The target is ApaG, a protein from Bacteroidota annotated as a Co2+/Mg2+ efflux protein; the sequence here may be only one domain of it. The binder is a nanobody, a single antibody domain that makes contact mainly through three loops, CDR1, CDR2 and CDR3. All structures and binding outcomes described here are computed; none has been measured. Residues are numbered sequentially along each chain, not by an antibody scheme.

Target sequence: MPMTSDLSSKVTEGIRVNVRCTYVHDESSPRHHYFLFAYKISIINESPFPVQLLRRCWHITDGYGQKREVKGKGVIGKQPHIPPGQSHEYVSGVDFTGPIGRMQGHYIMKRTTDNSLLKVEIPPFVLCYPFLNN

Starting nanobody, the first template: EVQLVESGGGQVETGGSLRLSCQASGSVSGINHIAWFRQRPGKEREFVATIALRLGIITYGSSVKGRFTISRDNAKSTVYLQMNSLKPEDTAVYYCYAESYYGDSWGQGTQVTVSS

Structure prediction before any mutation:
Amino acid sequence: MPMTSDLSSKVTEGIRVNVRCTYVHDESSPRHHYFLFAYKISIINESPFPVQLLRRCWHITDGYGQKREVKGKGVIGKQPHIPPGQSHEYVSGVDFTGPIGRMQGHYIMKRTTDNSLLKVEIPPFVLCYPFLNN
Amino acid sequence: EVQLVESGGGQVETGGSLRLSCQASGSVSGINHIAWFRQRPGKEREFVATIALRLGIITYGSSVKGRFTISRDNAKSTVYLQMNSLKPEDTAVYYCYAESYYGDSWGQGTQVTVSS
């Protein structure tokens, strides 16, 4: 699934989080107030220490200002180990009843060498229905 | 809130097949992924397969790739795991998992026993 957004990127203590997203035309229905987006997350360990992703926390705001918080263990049920120089990548979805939304949040990760915890920031990104929908 | 009910477990001989079902109810429109995990005796729970429901992206664990197939029936809010060429090592409790932006949900599990 090709991503159409500019790259959003943020580094926390050597852990880079990259996000791209796209509108999912074939599974959306604007006339029925259903706007589906896909987002691709890449988590790159640019630190010298191995880490394990433990939990996720999302803050999601729609175009009407309504906020949602999503917390959970892992990502897609997994708590991946990411050694130095390695990455973990996944794609997920979010829907809104209007044509624009915003997501941000963080992961809680463990540095497995000393069991310390890191709050790794996810860069804020906007999900916007394309102006030219063909 | 999402509720998940697994079914289809049982006993089968080596080389046989079973189909597990995971029926979702409640806030099903918010589900991003349905996945299967299993817990073999004395082992930690391990990933088996996942499907991104609205995106159609499927991923398998390496130990089951080529033998297991995940699929969905959206009209019944149900995800299936077709398990072929079963081995004694596949003996486990199989759990359905849903990730949604309302939170995570786990089923109660269904036992699969593969006899020699």

The site is a patch of β-strands and neighbouring loops on the target. It mixes greasy side chains (L36, A38, V91, I76) with charged ones (R56, R68, D95), and strand and loop backbone is exposed for hydrogen bonds. In the starting model, CDR1 reaches the backbone of V91 and G93 through N32 and H33. CDR2 places L55 and I57 on the greasy strands and R54 beside D95. CDR3 covers I76 and G77 with Y97, and pairs its acids E99 and D104 with R56. Each round below applies one or two mutations to the current template, which changes only when a variant is predicted to be better.

Round 1 combines L55 to Q in CDR2 with D104 to E in CDR3. L55 packs against the target's M1, A38 and S92, while D104 forms a salt bridge with R56 and a hydrogen bond to the backbone of K73. The pair is much less likely to bind, by the model, and the template stays. Neither new side chain gets a reliable placement. A likely contributor is the polar Q replacing a greasy residue on a partly greasy surface, though the two mutations can't be separated.

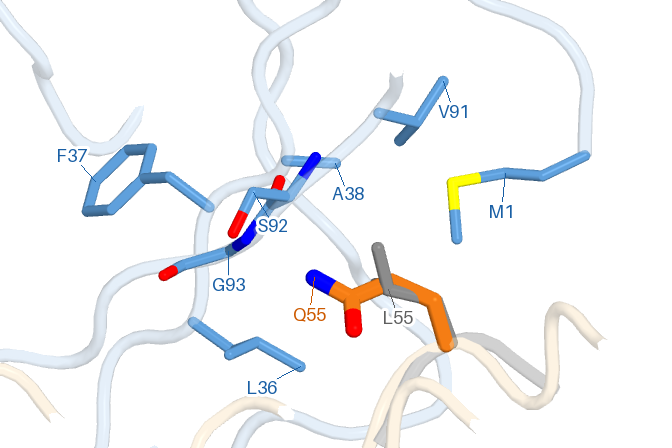
L55 to Q at position 55, with the old side chain gray, the new one orange and the target's residues, including M1, A38 and S92, blue. Throughout, dashed lines are the polar contacts of just the one model drawn; the discussion ignores those that don't recur across predictions.

Round 2 changes Y97 to G and S100 to N, both in CDR3. Y97 lies against I76 and G77 and hydrogen-bonds to the backbone of G77; S100 only grazes R56 and V70. A large loss in affinity is expected, so the template is kept. The model offers no dependable contacts for either new residue. Glycine has no side chain to replace the tyrosine's contacts, which probably matters here.

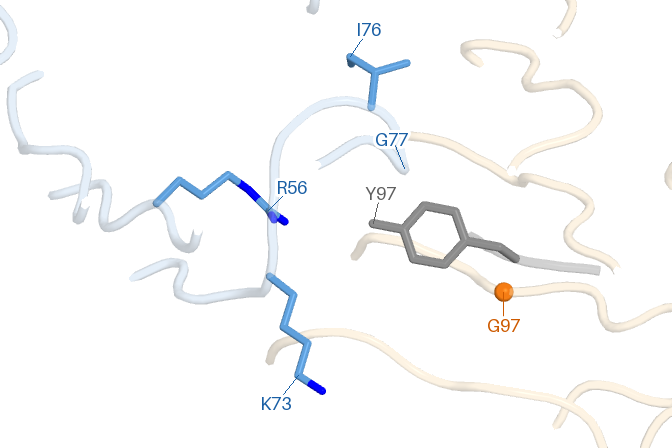
Y97 to G at position 97, near the target's R56, K73, I76 and G77.

Round 3 pairs Y97 to G with another mutation, G103 to A. The tyrosine's contacts are those just described, and G103 sits at the edge of the interface, near K71. The modelled interface deteriorates severely and the template is unchanged. Again the pose is too uncertain to read, and the missing aromatic ring is a plausible part of the cause.

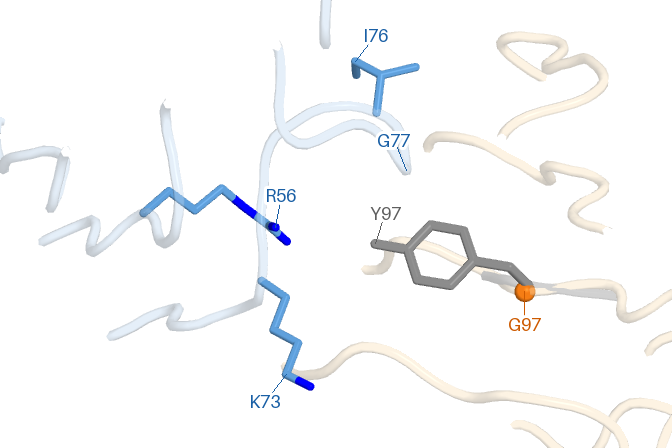
Y97 to G at position 97, here made alongside G103 to A, with the target's R56, K73, I76 and G77.

Round 4 takes I57 to P in CDR2 and E99 to G in CDR3. I57 packs on V91. E99 packs on R56, forms a salt bridge with it, and hydrogen-bonds to the backbone of I76. This variant is far less likely to bind, according to the model, and is dropped. No trustworthy contacts replace the old ones. Losing the negative charge that faces R56 may explain some of the damage, but the proline could be equally to blame.

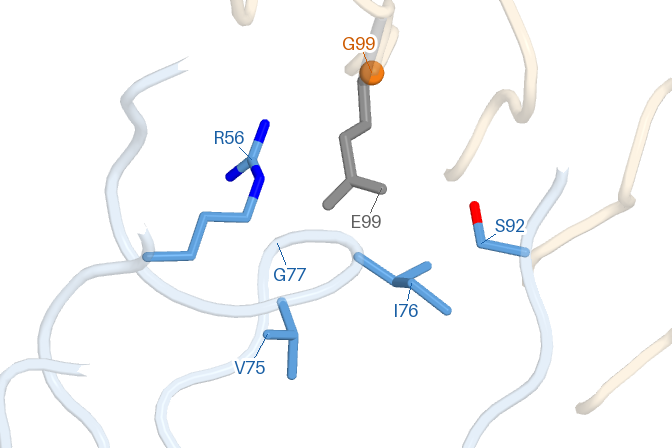
E99 to G at position 99, laid onto the earlier design's pose, with the target's R56, V75, I76, G77 and S92.

Round 5 joins Y97 to G with S100 to A. As before, Y97 covers I76 and G77, and S100 makes only slight contact with R56 and V70. The prediction is a large loss, and the template carries on. The new residues can't be placed with confidence. Y97 to G has now appeared with three different partners, always with a poor result, but it has never been tested alone.

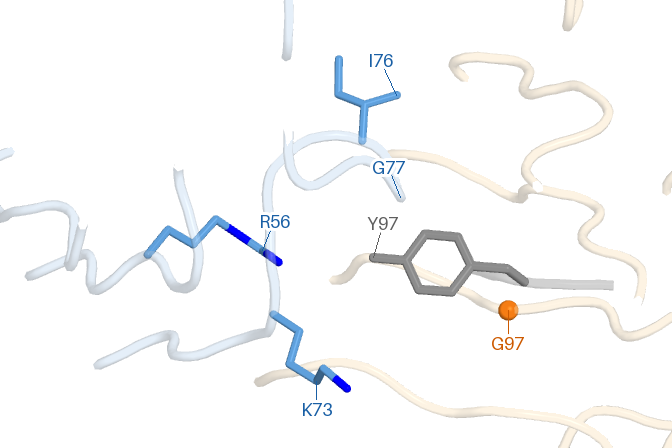
Y97 to G at position 97, here made alongside S100 to A, with the target's R56, K73, I76 and G77.

Round 6 makes L55 to I and Y97 to Q. L55 touches M1, A38 and S92; Y97 holds I76 and G77. Affinity is expected to fall sharply, and the template remains. With no reliable pose, the contacts don't show which mutation does the harm. Isoleucine is as greasy as leucine, so the swap from an aromatic to a polar side chain at 97 is the easier suspect.

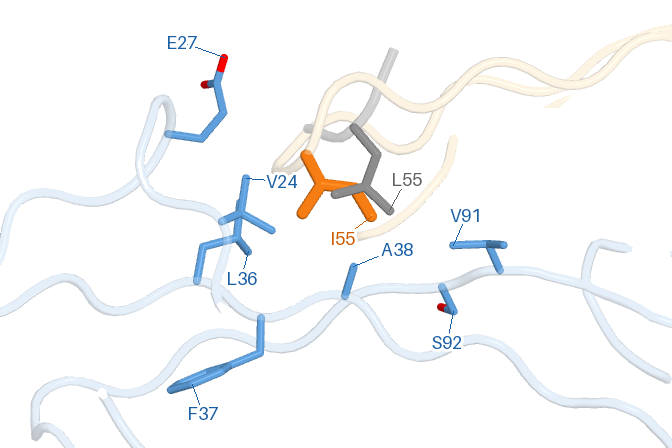
L55 to I at position 55, with the target's V24, E27, L36, F37, A38, V91 and S92.

Round 7 shortens one acid and lengthens another: E99 to D and D104 to E. Both old residues form salt bridges with R56, and they also hydrogen-bond to the backbone of I76 and K73, respectively. The modelled interface gets much worse, so the template holds. D99 keeps its salt bridge but loses the other contacts, E104 has only marginal contact with R56 and K73, and the binder's H33 gains packing on S92. Charge alone, it seems, is not enough; side-chain length probably matters too.

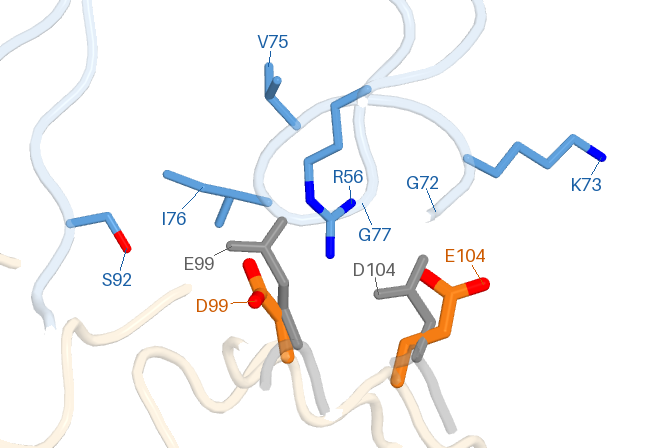
E99 to D and D104 to E, with the target's R56, G72, K73, V75, I76, G77 and S92.

Round 8 tries R54 to V in CDR2 with Y97 to F in CDR3. R54 hydrogen-bonds to Y34, packs on L36 and forms a salt bridge with D95, while Y97 makes its usual contacts. A loss is predicted, plain but not among the large ones, and the template stays. V54 packs on V24, L36, A38 and S92, and F97 still covers I76 and G77 without the hydrogen bond. The extra greasy contact perhaps doesn't repay the lost charge pairing with D95.

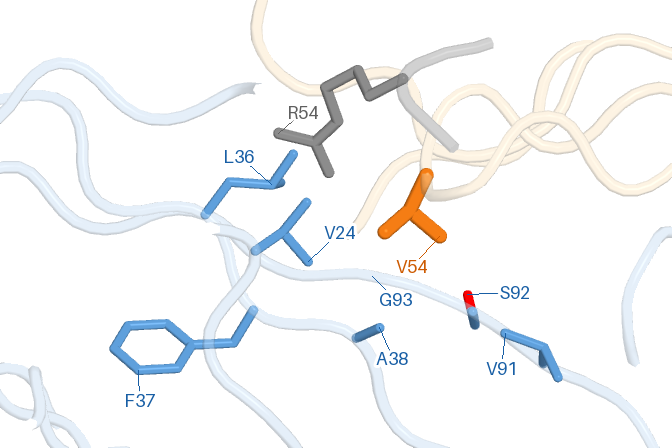
R54 to V at position 54, with the target's V24, L36, F37, A38, V91, S92 and G93.

Round 9 puts K at position 50 in place of T, and T at position 97 in place of Y. T50 packs on I76, the same residue that Y97 helps to cover. The variant is much less likely to bind, by the model, and isn't adopted. Neither replacement has a dependable pose. A likely factor is that I76 loses greasy or aromatic cover, with a charge introduced nearby.

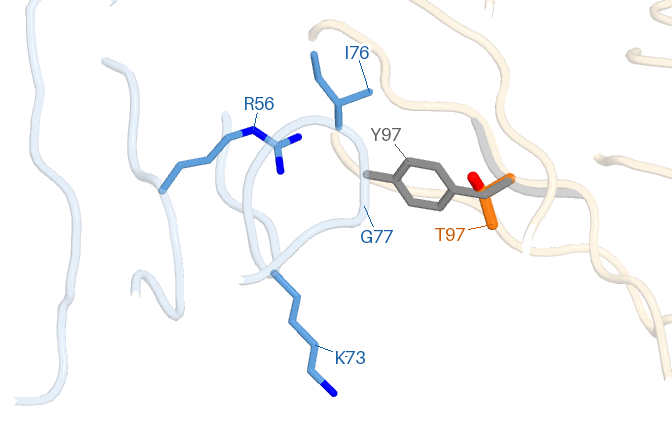
Y97 to T at position 97, laid onto the earlier design's pose, with the target's R56, K73, I76 and G77.

Round 10 has a single mutation, A52 to N in CDR2. A52 has no steady contact with the target. Even so, the predicted loss is large, and the template is retained. N52 isn't placed reliably, so the contacts give no explanation. One possibility is that the bulkier, polar side chain is poorly tolerated in this spot.

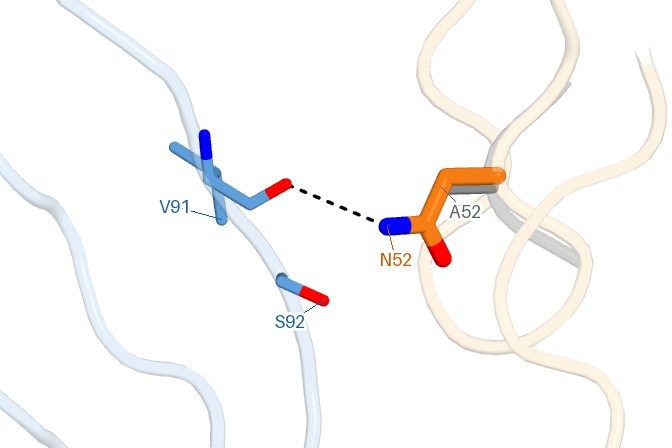
A52 to N at position 52, with the target's V91 and S92.

Round 11 also has one mutation, R54 to F. The arginine's contacts are with Y34, L36 and D95. Binding is expected to weaken greatly, and the template is unchanged. F54 gets no confident placement. As phenylalanine has no charge, D95 loses its partner, which is a reasonable explanation for the drop.

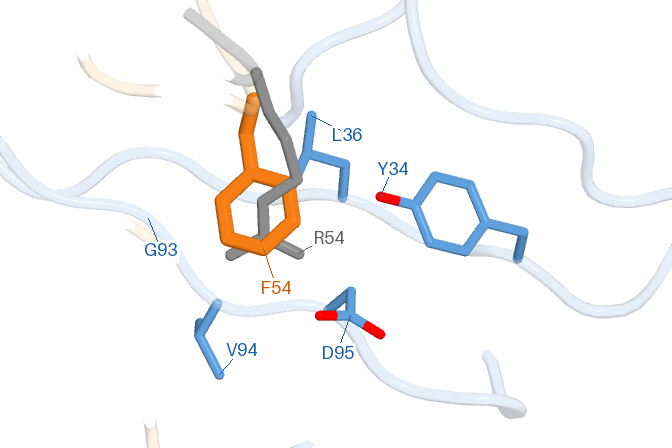
R54 to F at position 54, with the target's Y34, L36, G93, V94 and D95.

Round 12 replaces two CDR3 tyrosines, Y97 with V and Y101 with L. Y97 covers I76 and G77; Y101 packs on I60, R68, V70, V94 and D95 and hydrogen-bonds to D95. The model predicts a much poorer binder, so the template persists. No reliable contacts emerge for V97 or L101. Both lose an aromatic ring and a polar hydroxyl, but the round can't say which loss counts.

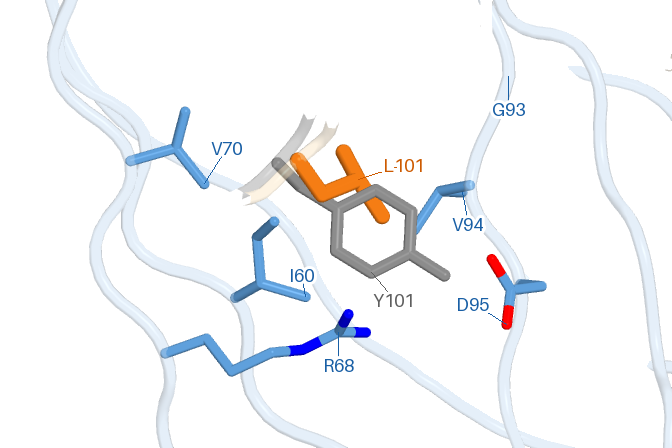
Y101 to L at position 101, with the target's I60, R68, V70, G93, V94 and D95.

Round 13 changes Y101 to A and its neighbour Y102 to E. Y101 has the broad contacts just listed, whereas Y102 only skims R68. The modelled interface improves, and this variant becomes the template. A101 and E102 make only light contacts. Elsewhere the binder's N32 gains a hydrogen bond to S92, F37 packs on K78 and K76 forms a salt bridge with E27, while T50 and E99 lose some contacts. An acid near R68 suits its charge, but the contacts don't fully account for the gain.

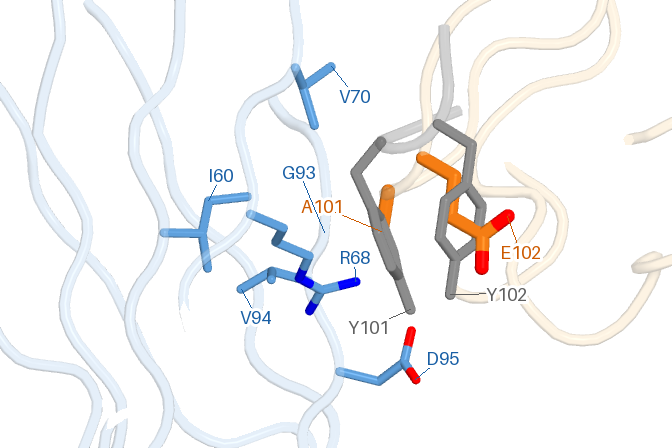
Y101 to A and Y102 to E, with the target's I60, R68, V70, G93, V94 and D95.

Round 14 brings G30 to R in CDR1 together with R54 to F in CDR2. G30 merely brushes D95, and R54 still holds Y34, L36 and D95. The pair is more likely to bind, by the model, and is carried forward. R30 forms a salt bridge with D95, despite sitting near the like-charged R68, and F54 packs on E27, L36, A38, S92 and G93. Plausibly, R30 takes over the charge pairing and frees position 54 for a greasy ring. Round 11 tested F54 without R30, but on an earlier template, so the comparison is suggestive only.

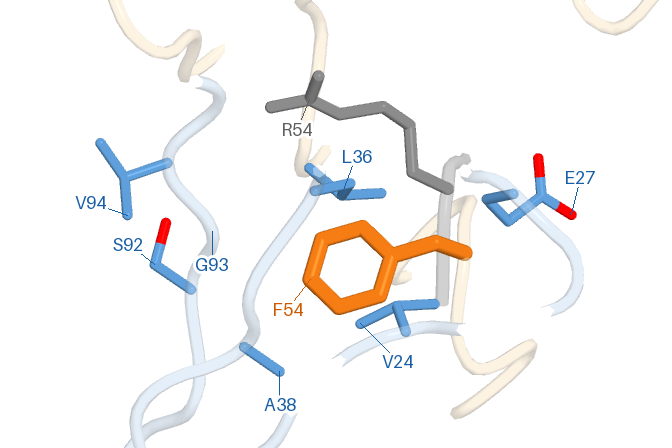
R54 to F at position 54, with the target's V24, E27, L36, A38, S92, G93 and V94.

Round 15 makes Y97 to F and E99 to D. In the current template Y97 covers I76 and G77 and hydrogen-bonds to the backbone of G77, while E99 packs on I76 and hydrogen-bonds to S92. A large loss is predicted, and the template stays. F97 keeps the packing but not the hydrogen bond, and D99 has only faint contact with I76 and S92. The shorter acid probably reaches less well, though the missing hydroxyl at 97 may contribute.

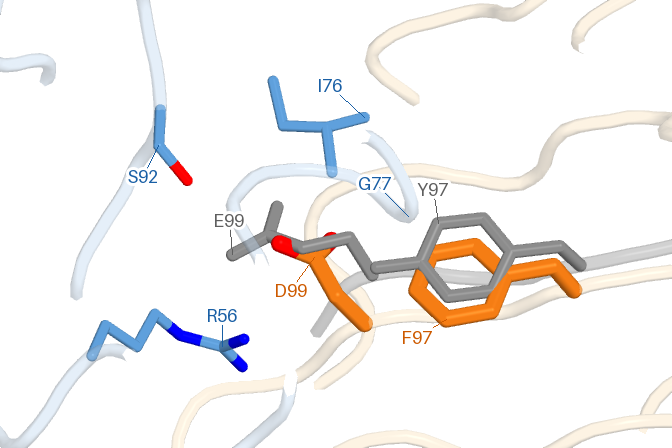
Y97 to F and E99 to D, with the target's R56, I76, G77 and S92.

Round 16 has one mutation, A101 to R. A101 lies close to R68, V70, G93 and D95 but makes little of them. A gain in affinity is expected, and the variant becomes the template. R101 hydrogen-bonds to Y34, packs on V94 and D95, and forms a salt bridge with D95. The added positive charge beside an acid is the likely reason, and here no second mutation clouds the reading.

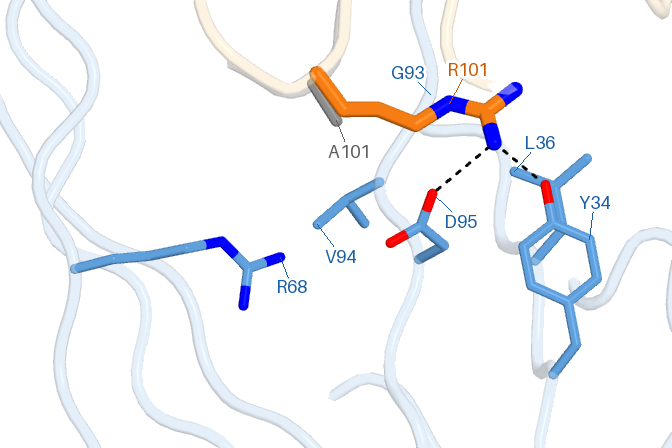
A101 to R at position 101, with the target's Y34, L36, R68, G93, V94 and D95.

Round 17 tests D104 to E by itself. D104 forms a salt bridge with R56. The modelled interface deteriorates, plainly though not drastically, so the template is kept. E104 retains the salt bridge and even adds a hydrogen bond to the backbone of K73, while H33 stops packing on S92. The listed contacts don't really explain the loss; the longer side chain may fit less well.

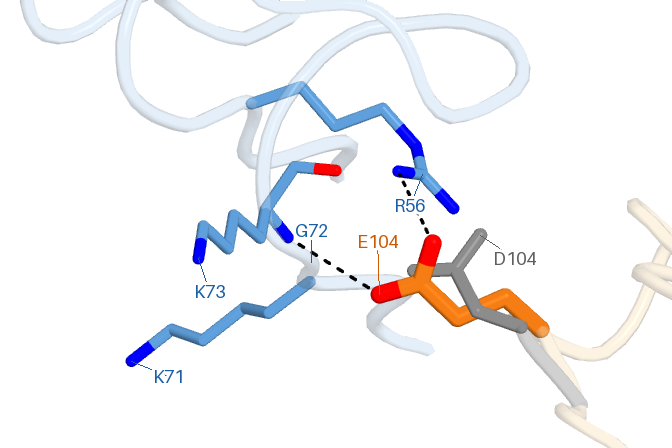
D104 to E at position 104, with the target's R56, K71, G72 and K73.

Round 18 swaps R30 for Q and G103 for P. R30 forms its salt bridge with D95 while lying near R68, and G103 has slight contact with R56 and V70. The variant is far less likely to bind, in the model's view, and the template stands. Q30 scarcely meets D95, and P103 has no steady contact. Losing the charge at 30 fits the result, but a proline in CDR3 could also be responsible.

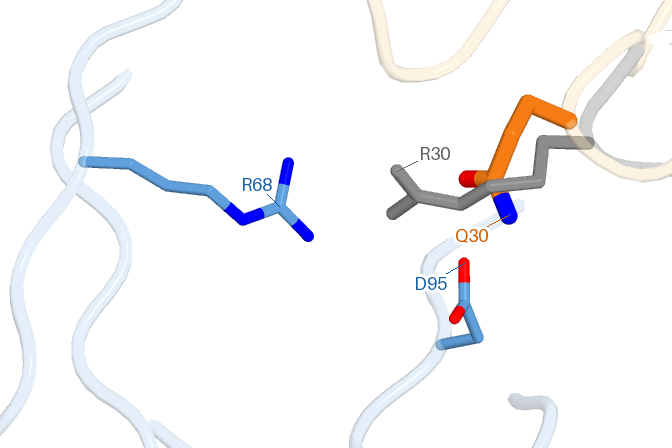
R30 to Q at position 30, with the target's R68 and D95.

The best design is therefore the template from round 16. It differs from the start by G30R, R54F, Y101R and Y102E, and its predicted binding is far better.

Final nanobody: EVQLVESGGGQVETGGSLRLSCQASGSVSRINHIAWFRQRPGKEREFVATIALFLGIITYGSSVKGRFTISRDNAKSTVYLQMNSLKPEDTAVYYCYAESREGDSWGQGTQVTVSS

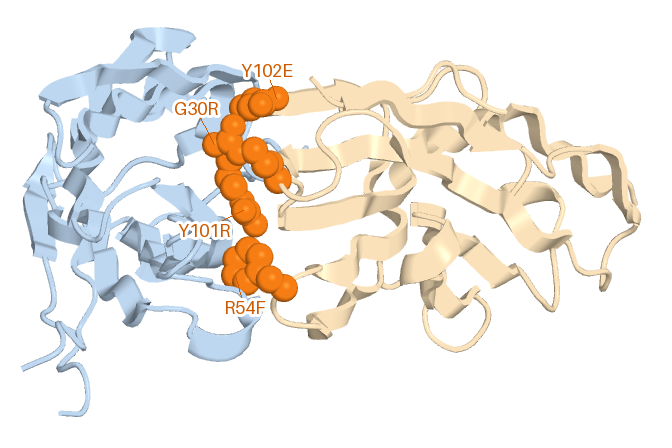
The whole final complex, with the target pale blue, the binder pale orange and the side chains that differ from the start shown as orange spheres.

What does this target want from a binder? Around D95, the predictions favor positive charge. R101 has the clearest support, since it was tested alone; R30 looks useful too, but it was only ever changed alongside another residue. With those charges nearby, a large aromatic at 54 can cover L36, A38 and their neighbours. Without them, F54 is predicted to fail, so position 54 should be judged together with the residues around it.

Over I76 and G77, the predictions favor keeping Y97, which offers both a ring and a hydrogen bond. Every replacement tried, G, Q, T, V or F, comes with a predicted loss, but always in company with another mutation. Facing R56, I76 and S92, acids of the original lengths look best: E at 99 and D at 104. The case for D104 is firmer, because D104E also loses when tested alone.

On the greasy strands, keeping L55 and I57 is the cautious choice, as their replacements were tested only in pairs. A52 is best left small, for N52 alone is predicted to be very costly despite the lack of direct contact at that position. What the predictions advise against, then, is removing the charge that answers D95, trimming Y97, altering the length of the CDR3 acids, and assuming that a residue without contacts is free to change.